# Mutating a nanobody against a DUF7723 protein

The target was a DUF7723 domain-containing protein from Eubacteriales: MQLDIKDVADAADMIINGYAYTQEGKYIRILNLNRPNHAAVIYDDKIVETNMDDIENQIVLDYYLNNKQFMED

The starting binder was a 122-residue nanobody: AVQLQASGGGFVQPGGSLRLSCAASGFTGRSYINNWFRQAPGKEREFVSEIFNSFDLKYYADSVKGRFTISRDNSKNTVYLQMNSLRAEDTATYYCAKGVFDPGVGRSRQYWGQGTQVTVSS

Structure prediction before any mutation:
Amino acid sequence: MQLDIKDVADAADMIINGYAYTQEGKYIRILNLNRPNHAAVIYDDKIVETNMDDIENQIVLDYYLNNKQFMED
Amino acid sequence: AVQLQASGGGFVQPGGSLRLSCAASGFTGRSYINNWFRQAPGKEREFVSEIFNSFDLKYYADSVKGRFTISRDNSKNTVYLQMNSLRAEDTATYYCAKGVFDPGVGRSRQYWGQGTQVTVSS
């Protein structure tokens, strides 16, 4: 199964500095559009699944926490 | 207790196929990423494939793309690696692993299973 970056970007609820954030139920999926084998999942304002390193995890979580009002309905 | 058990290895001729399984217990209520790694004698352990648990994101090492397929059956707590078009260079011990992120400390931990041997030879 191939990941289509354009489809992910088009479906994202927000994009910050090349990271696509997509809400799926209570989970937030994060994909690095420039390095698409880097992904993370946020639940309850915390990362719960990730293949990113500690620095990238903190960056993408901080972007989410500072901007999550743009994802609320 | 957390347990991972890889199985399904064996001897196979070049061009053949094998399906590896990784059965898990002790991960109930946890989120994790599922991994396969392999290690040939005299070489470092290398990444083979990965699948996320929460959604269907799959990744492969370049050396196995198009030949290997990772999948999971969450009702059985089992991850699979379908290996097709096997080559001599695929000979290795294959290990399954689960990566668990602890948000309280902000760190990941890898849990490793025992390996299963795959030998591709004429």

The site lay across the target's strands and adjoining loops, around target residues 46 to 51. The binder approached it with all three variable loops, CDR1, CDR2 and CDR3. Numbering runs sequentially along each chain, not by an antibody scheme.

Every structure here was predicted, and every binding outcome was inferred from those models rather than measured. Each variant was made by mutating the best binder so far, called the baseline, and compared with it.

1. Y59L replaced a CDR2 tyrosine that hydrogen-bonded to the backbone of target P36 and rested against target N37. The prediction was that this binder should bind far less avidly than the baseline. No reliable pose emerged. Leucine lacks both the hydroxyl and the flat ring, and either loss may have mattered.

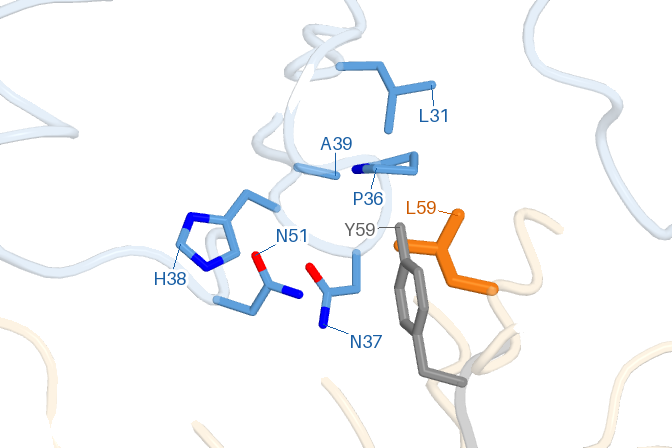
Y59L near target L31, P36, N37 and A39, with the old side chain gray, the new one orange and target residues blue. Throughout, dashed lines are the polar contacts of just the one model drawn; only those that persist from model to model count as bonds in the text.

2. F101Y added a hydroxyl to a CDR3 ring lying against target I47, T50 and N57. Given this mutation, the model expected improved binding, and the variant became the baseline. The tyrosine kept the same partners, so its polar tip perhaps suited a patch that was only partly hydrophobic.

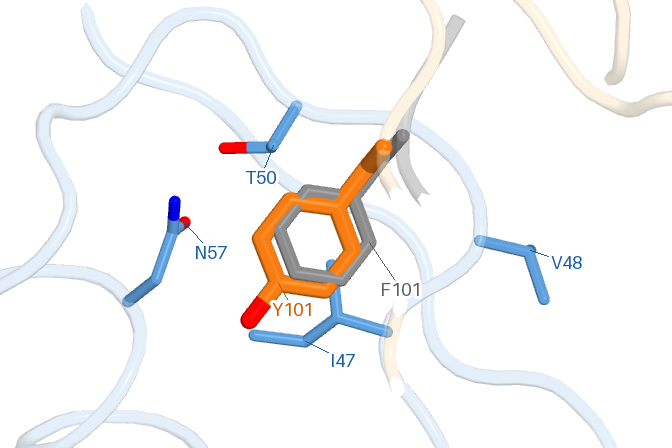
F101Y beside target I47, V48, T50 and N57.

3. S31R+I33Y enlarged two CDR1 residues: the serine had touched target V48, and the isoleucine target E49 and N51. The predicted interaction suffered badly, and the binder could not be placed with confidence. Crowding against the target's strand was plausible, though neither mutation could be blamed alone.

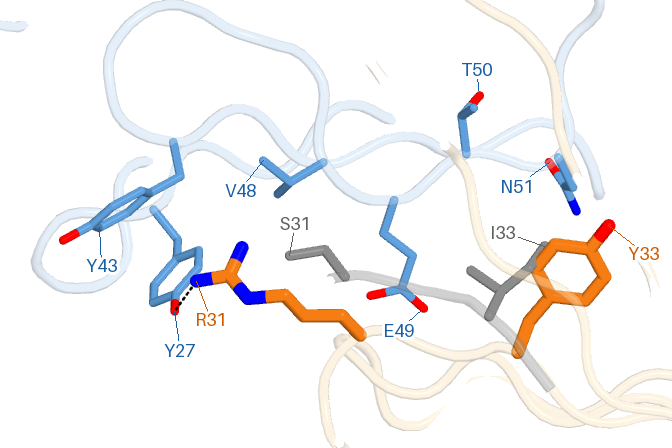
S31R+I33Y with target V48, E49, T50 and N51.

4. Y59L was tried again, now alongside binder Y101, removing the same contacts with target P36 and N37. Its predicted affinity sank far below the baseline, again without a dependable pose. The gain in CDR3 apparently could not compensate for losing this tyrosine.

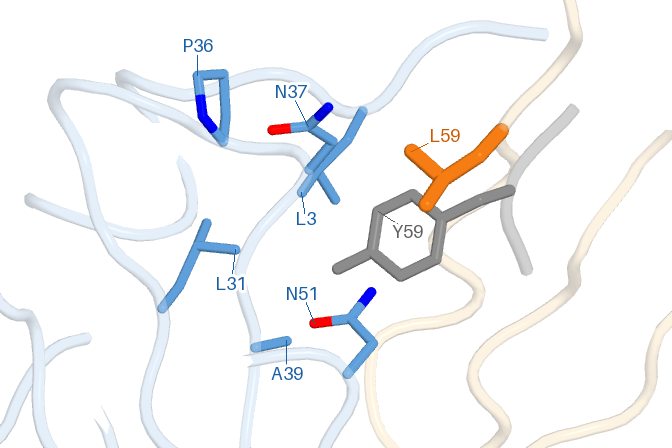
Y59L with target L3, L31, P36 and N37.

5. Y101E put an acid in place of the ring covering target I47, T50 and N57. This variant was expected to show much weaker binding than the baseline. The glutamate only grazed target V48, and neighboring contacts rearranged. A flexible, charged side chain was probably a poor substitute for a broad aromatic surface.

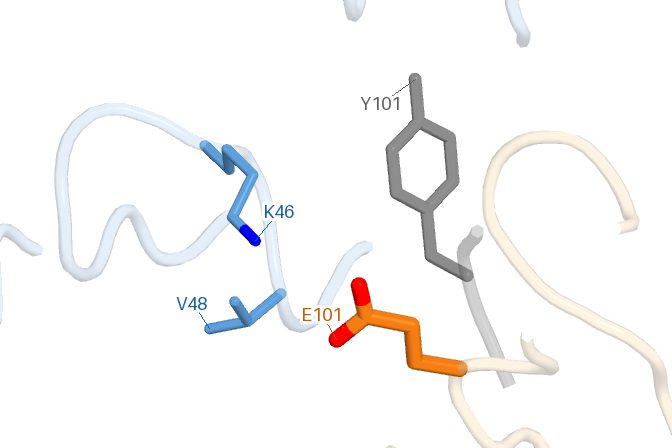
Y101E near target K46 and V48, with the old binder overlaid on the new pose.

6. S54T added a methyl group to a CDR2 serine that touched target Y27 and held target E49 through backbone and side-chain hydrogen bonds. Of the two designs, the better predicted binder was the variant, which became the baseline. Threonine preserved those contacts and also reached target V41, suggesting extra packing at no cost in hydrogen bonding.

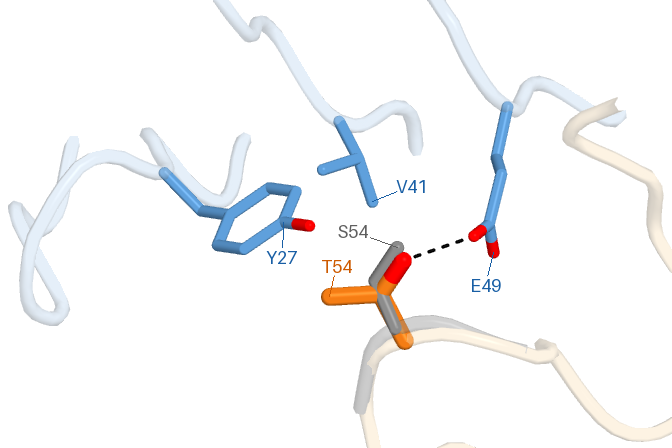
S54T among target Y27, V41 and E49.

7. L57Y swapped a CDR2 leucine that leaned on target L3 and R29. By the model's estimate, this binder should bind less avidly than the baseline. The tyrosine hydrogen-bonded to target R29 and reached target A39 but left target L3, while binder T54 lost target V41. The new contacts may not have repaid the lost hydrophobic packing.

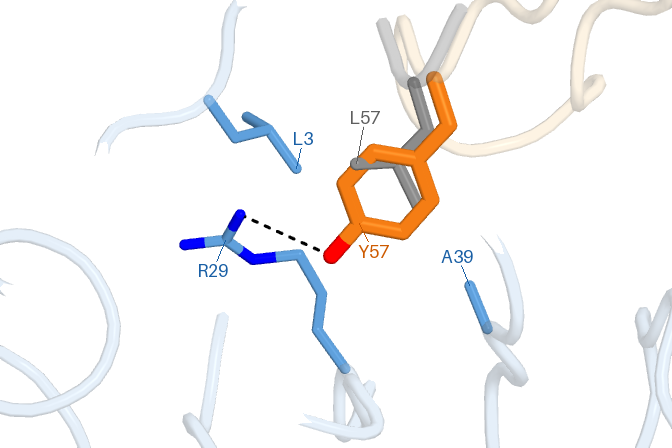
L57Y beside target L3, R29 and A39.

8. F55V+L57Y+V105T+S108R changed CDR2 and CDR3 together. Binder F55 had covered target E24, Y27, R29 and V41, and binder L57 had met target L3 and R29. Binder V105 had no lasting contact, while S108 skimmed target T50 and D54. The model expected improved binding, and all four mutations entered the baseline. The valine kept the phenylalanine's partners. This time the tyrosine lay on target L31 and A39 and hydrogen-bonded to the backbone of target P36 and N37. The arginine formed a salt bridge with target D54 and a hydrogen bond to target M52's backbone, and binder D56 gained backbone hydrogen bonds to target E24 and R29. Since L57Y alone had hurt, its companions evidently mattered, perhaps because a smaller residue 55 let CDR2 settle differently or because the arginine added an anchor.

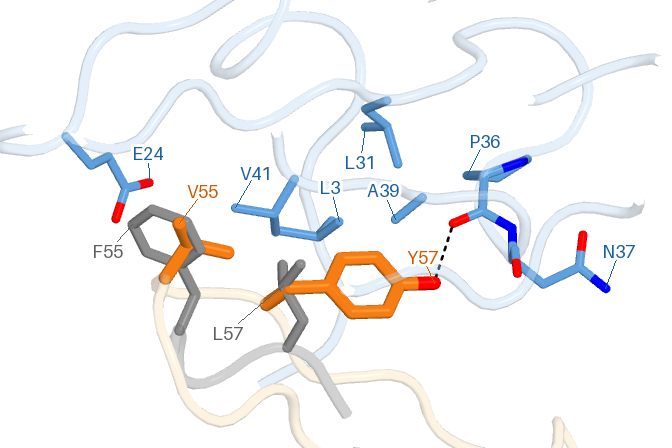
F55V+L57Y with target E24, L31, P36, N37, A39 and V41.

9. Y32N+G106T altered residues that only brushed target E49 and D54, respectively. The modelled interaction was essentially unaffected, and the baseline stayed. Both replacements remained marginal, as one might expect at the rim of an interface, although binder P103 picked up target V48.

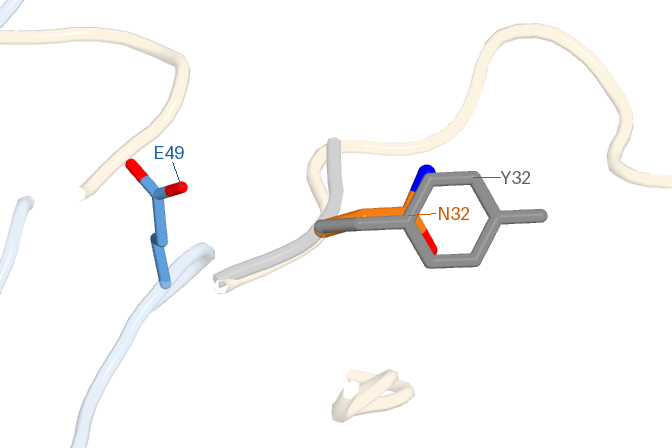
Y32N near target E49.

10. V55R+Y101L replaced the valine against target E24, Y27, R29 and V41 and the tyrosine against target I47 and T50. Computed affinity sank far below the baseline, and no trustworthy pose was found. Arginine may have been repelled by target R29, or leucine may have covered the ring's patch poorly.

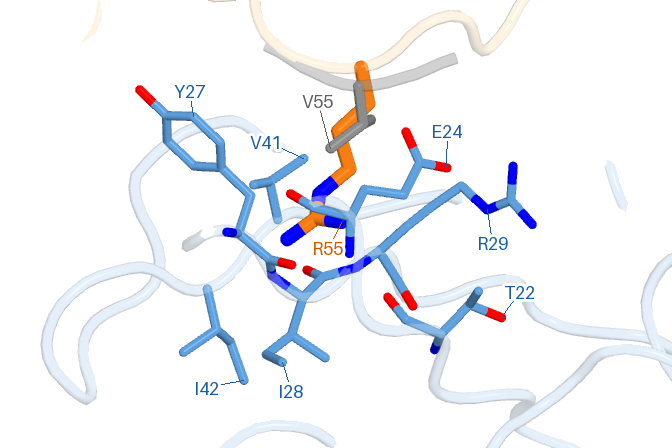
V55R overlaid on the earlier design's pose, near target E24, Y27, R29 and V41.

11. G29D+N53R+T54S+Y57F changed a noncontacting glycine, two residues hydrogen-bonded to target E49, and the tyrosine bonded to target P36 and N37. The variant was expected to show weaker binding than the baseline. The bonds to target E49 survived, but the phenylalanine made only packing contacts, with target L3, L31, N37 and A39. The missing hydroxyl and the reversal of S54T were both plausible costs.

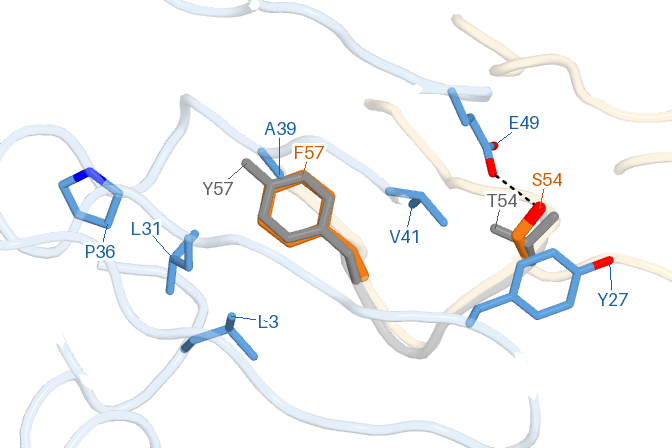
T54S+Y57F with target Y27, L31, P36, A39 and E49.

12. S31K+Y57N+Y59F+R108W replaced a serine at the fringe of target E49, both tyrosines at target P36 and N37, and the arginine holding target M52 and D54. Of the two designs, the better predicted binder was the baseline, by a wide margin. The nanobody adopted a different pose, with its tryptophan on target D13 and F70 and its phenylalanine on target I16, N17 and Y63. Removing several polar anchors at once probably undermined the original fit.

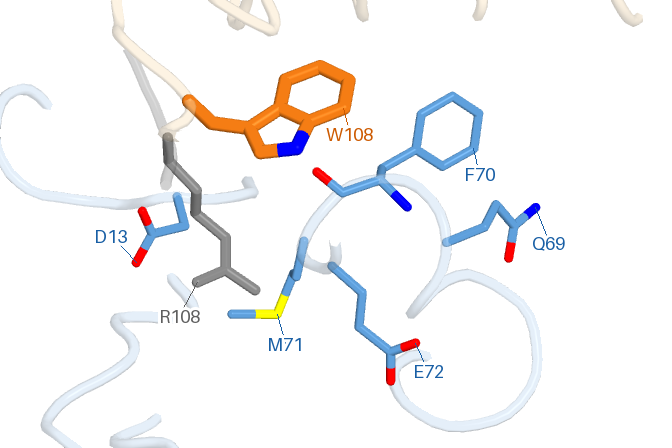
R108W near target D13, Q69 and F70, with the old binder overlaid on the new pose.

13. N34V+N53R+T54S+Y101F changed a noncontacting asparagine, the pair bonded to target E49, and the ring on target I47 and T50. This binder was predicted to bind less avidly than the baseline. The mutated positions kept most of their contacts, but binder Y57 lost its bond to target N37. Undoing two earlier gains, at positions 54 and 101, offered a likely explanation.

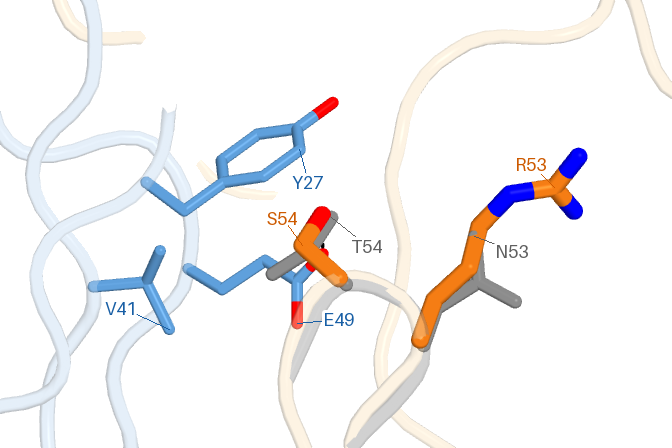
N53R+T54S beside target Y27, V41 and E49.

14. I33V+Y57H shortened the isoleucine lying along target E49, T50 and N51 and replaced the tyrosine spanning target L31, A39, P36 and N37. The model expected sharply diminished binding and gave no convincing pose. Both substitutions look modest, but the smaller side chains may have fallen short of their partners.

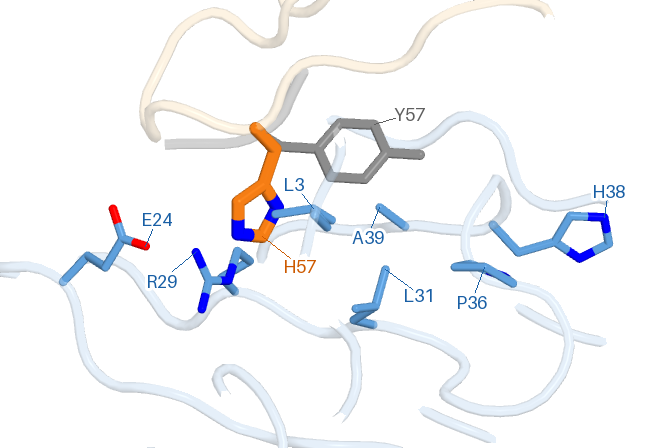
Y57H overlaid on the earlier design's pose, near target L31, P36 and A39.

15. R30D+G104D introduced acids at CDR1 and CDR3 positions that had no persistent target contact. The predicted interaction benefited, and both mutations joined the baseline. Binder D104 formed a salt bridge with target K46, while binder D30 merely skirted target Y27 and E49. The new charge pair was the more obvious explanation, though it was not tested alone.

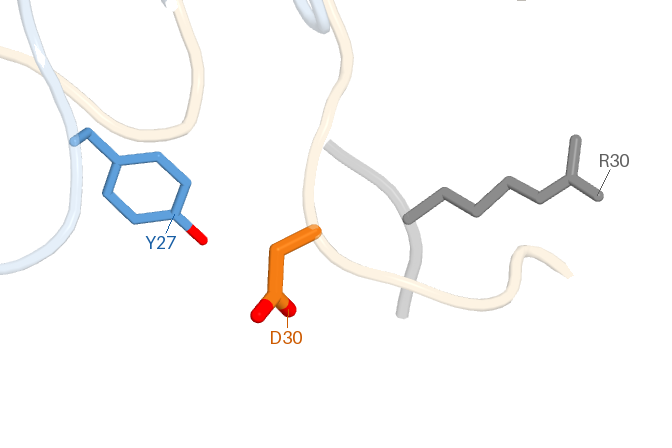
R30D near target Y27, with the old binder overlaid on the new pose.

16. K58T replaced a CDR2 lysine in glancing contact with target M1 and Q2. Predicted affinity stayed about level with the baseline, so the mutation was not kept. Threonine scarcely reached target M1, suggesting that this side chain contributed little despite sitting between two interface tyrosines.

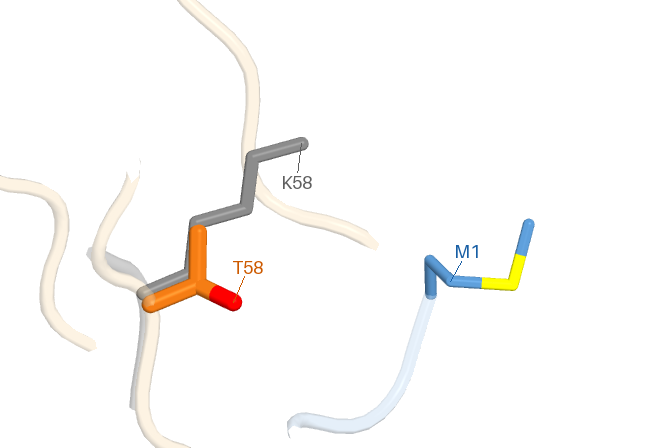
K58T near target M1.

17. D30L+N53M+D56K+P103V changed a peripheral aspartate, the asparagine bonded to target E49, the aspartate bonded to target E24 and R29, and the proline against target K46. The variant was expected to show weaker binding than the baseline. Those hydrogen bonds, made through the backbone, persisted. However, the valine met target V48 instead of K46, and binder D104 lost its salt bridge. Proline may have held CDR3 in the shape that this charge pair needed.

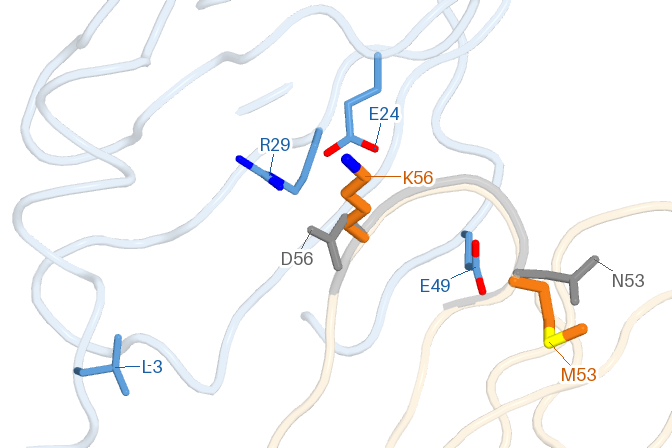
N53M+D56K with target L3, E24, R29 and E49.

18. S31R+Y57W enlarged the serine against target V48 and E49 and the tyrosine bonded to target P36 and N37. The better predicted binder of the two was the baseline, by far. Tryptophan spread over target L3, R29, I30, L31 and A39 without the tyrosine's hydrogen bonds, and binder V55 and D56 lost hold of target E24. Its bulk may have displaced CDR2, although the arginine, still touching target V48, could have shared the blame.

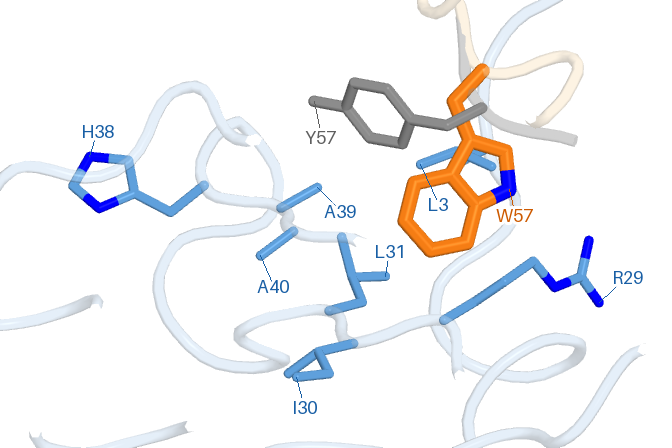
Y57W among target L3, R29, I30, L31 and A39.

19. N53R+T54S+Y57F+G99S revisited the residues bonded to target E49, P36 and N37 and changed a noncontacting CDR3 glycine. The model indicated that this binder should bind less avidly than the baseline. As in variant 11, phenylalanine packed without bonding to the target's loop, and serine lost threonine's packing against target E49. The same missing hydroxyl and methyl groups were likely contributors.

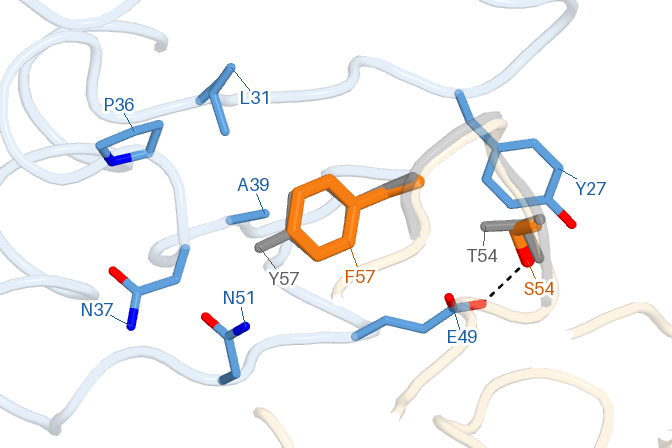
T54S+Y57F with target Y27, L31, P36, N37, A39 and E49.

The best design was variant 15, predicted to bind far better than the starting nanobody. It carried R30D+S54T+F55V+L57Y+F101Y+G104D+V105T+S108R.

Its sequence was: AVQLQASGGGFVQPGGSLRLSCAASGFTGDSYINNWFRQAPGKEREFVSEIFNTVDYKYYADSVKGRFTISRDNSKNTVYLQMNSLRAEDTATYYCAKGVYDPDTGRRRQYWGQGTQVTVSS

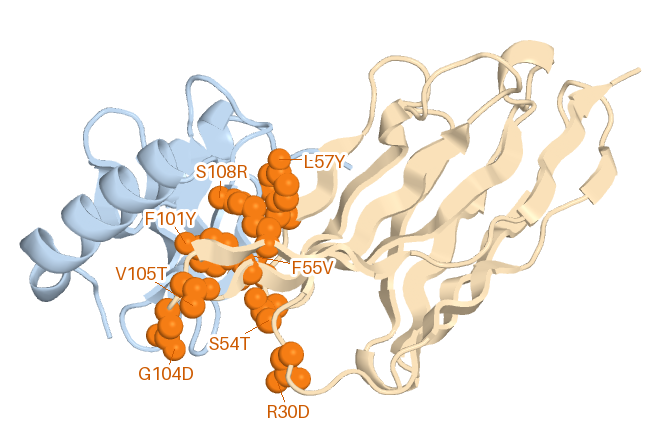
The final complex, with the target pale blue, the binder pale orange and side chains that differ from the start as orange spheres.

For this target, the predictions favored a binder built around CDR2. Binder F52 lay across the target's strands, with I33 from CDR1 alongside, and backbone hydrogen bonds at binder positions 53 and 56 tied the loop down. Threonine was preferred to serine at position 54, beside target E49, and tyrosine strongly to leucine at position 59. Tyrosine at 57 could bond to the backbone of target P36 and N37, but it was favored only in a combination that included V55 and R108.

In CDR3, the predictions favored an aromatic ring at position 101, preferably tyrosine, over target I47 and T50. They also pointed to complementary charges, each introduced alongside other mutations: binder D104, next to P103, for target K46, and binder R108 for target D54.

They argued against giving up the rings at binder positions 59 and 101. With less certainty, because the mutations came in groups, they also disfavored long basic side chains at 31 and 55, resizing I33, and replacing Y57 once its hydrogen bonds had formed.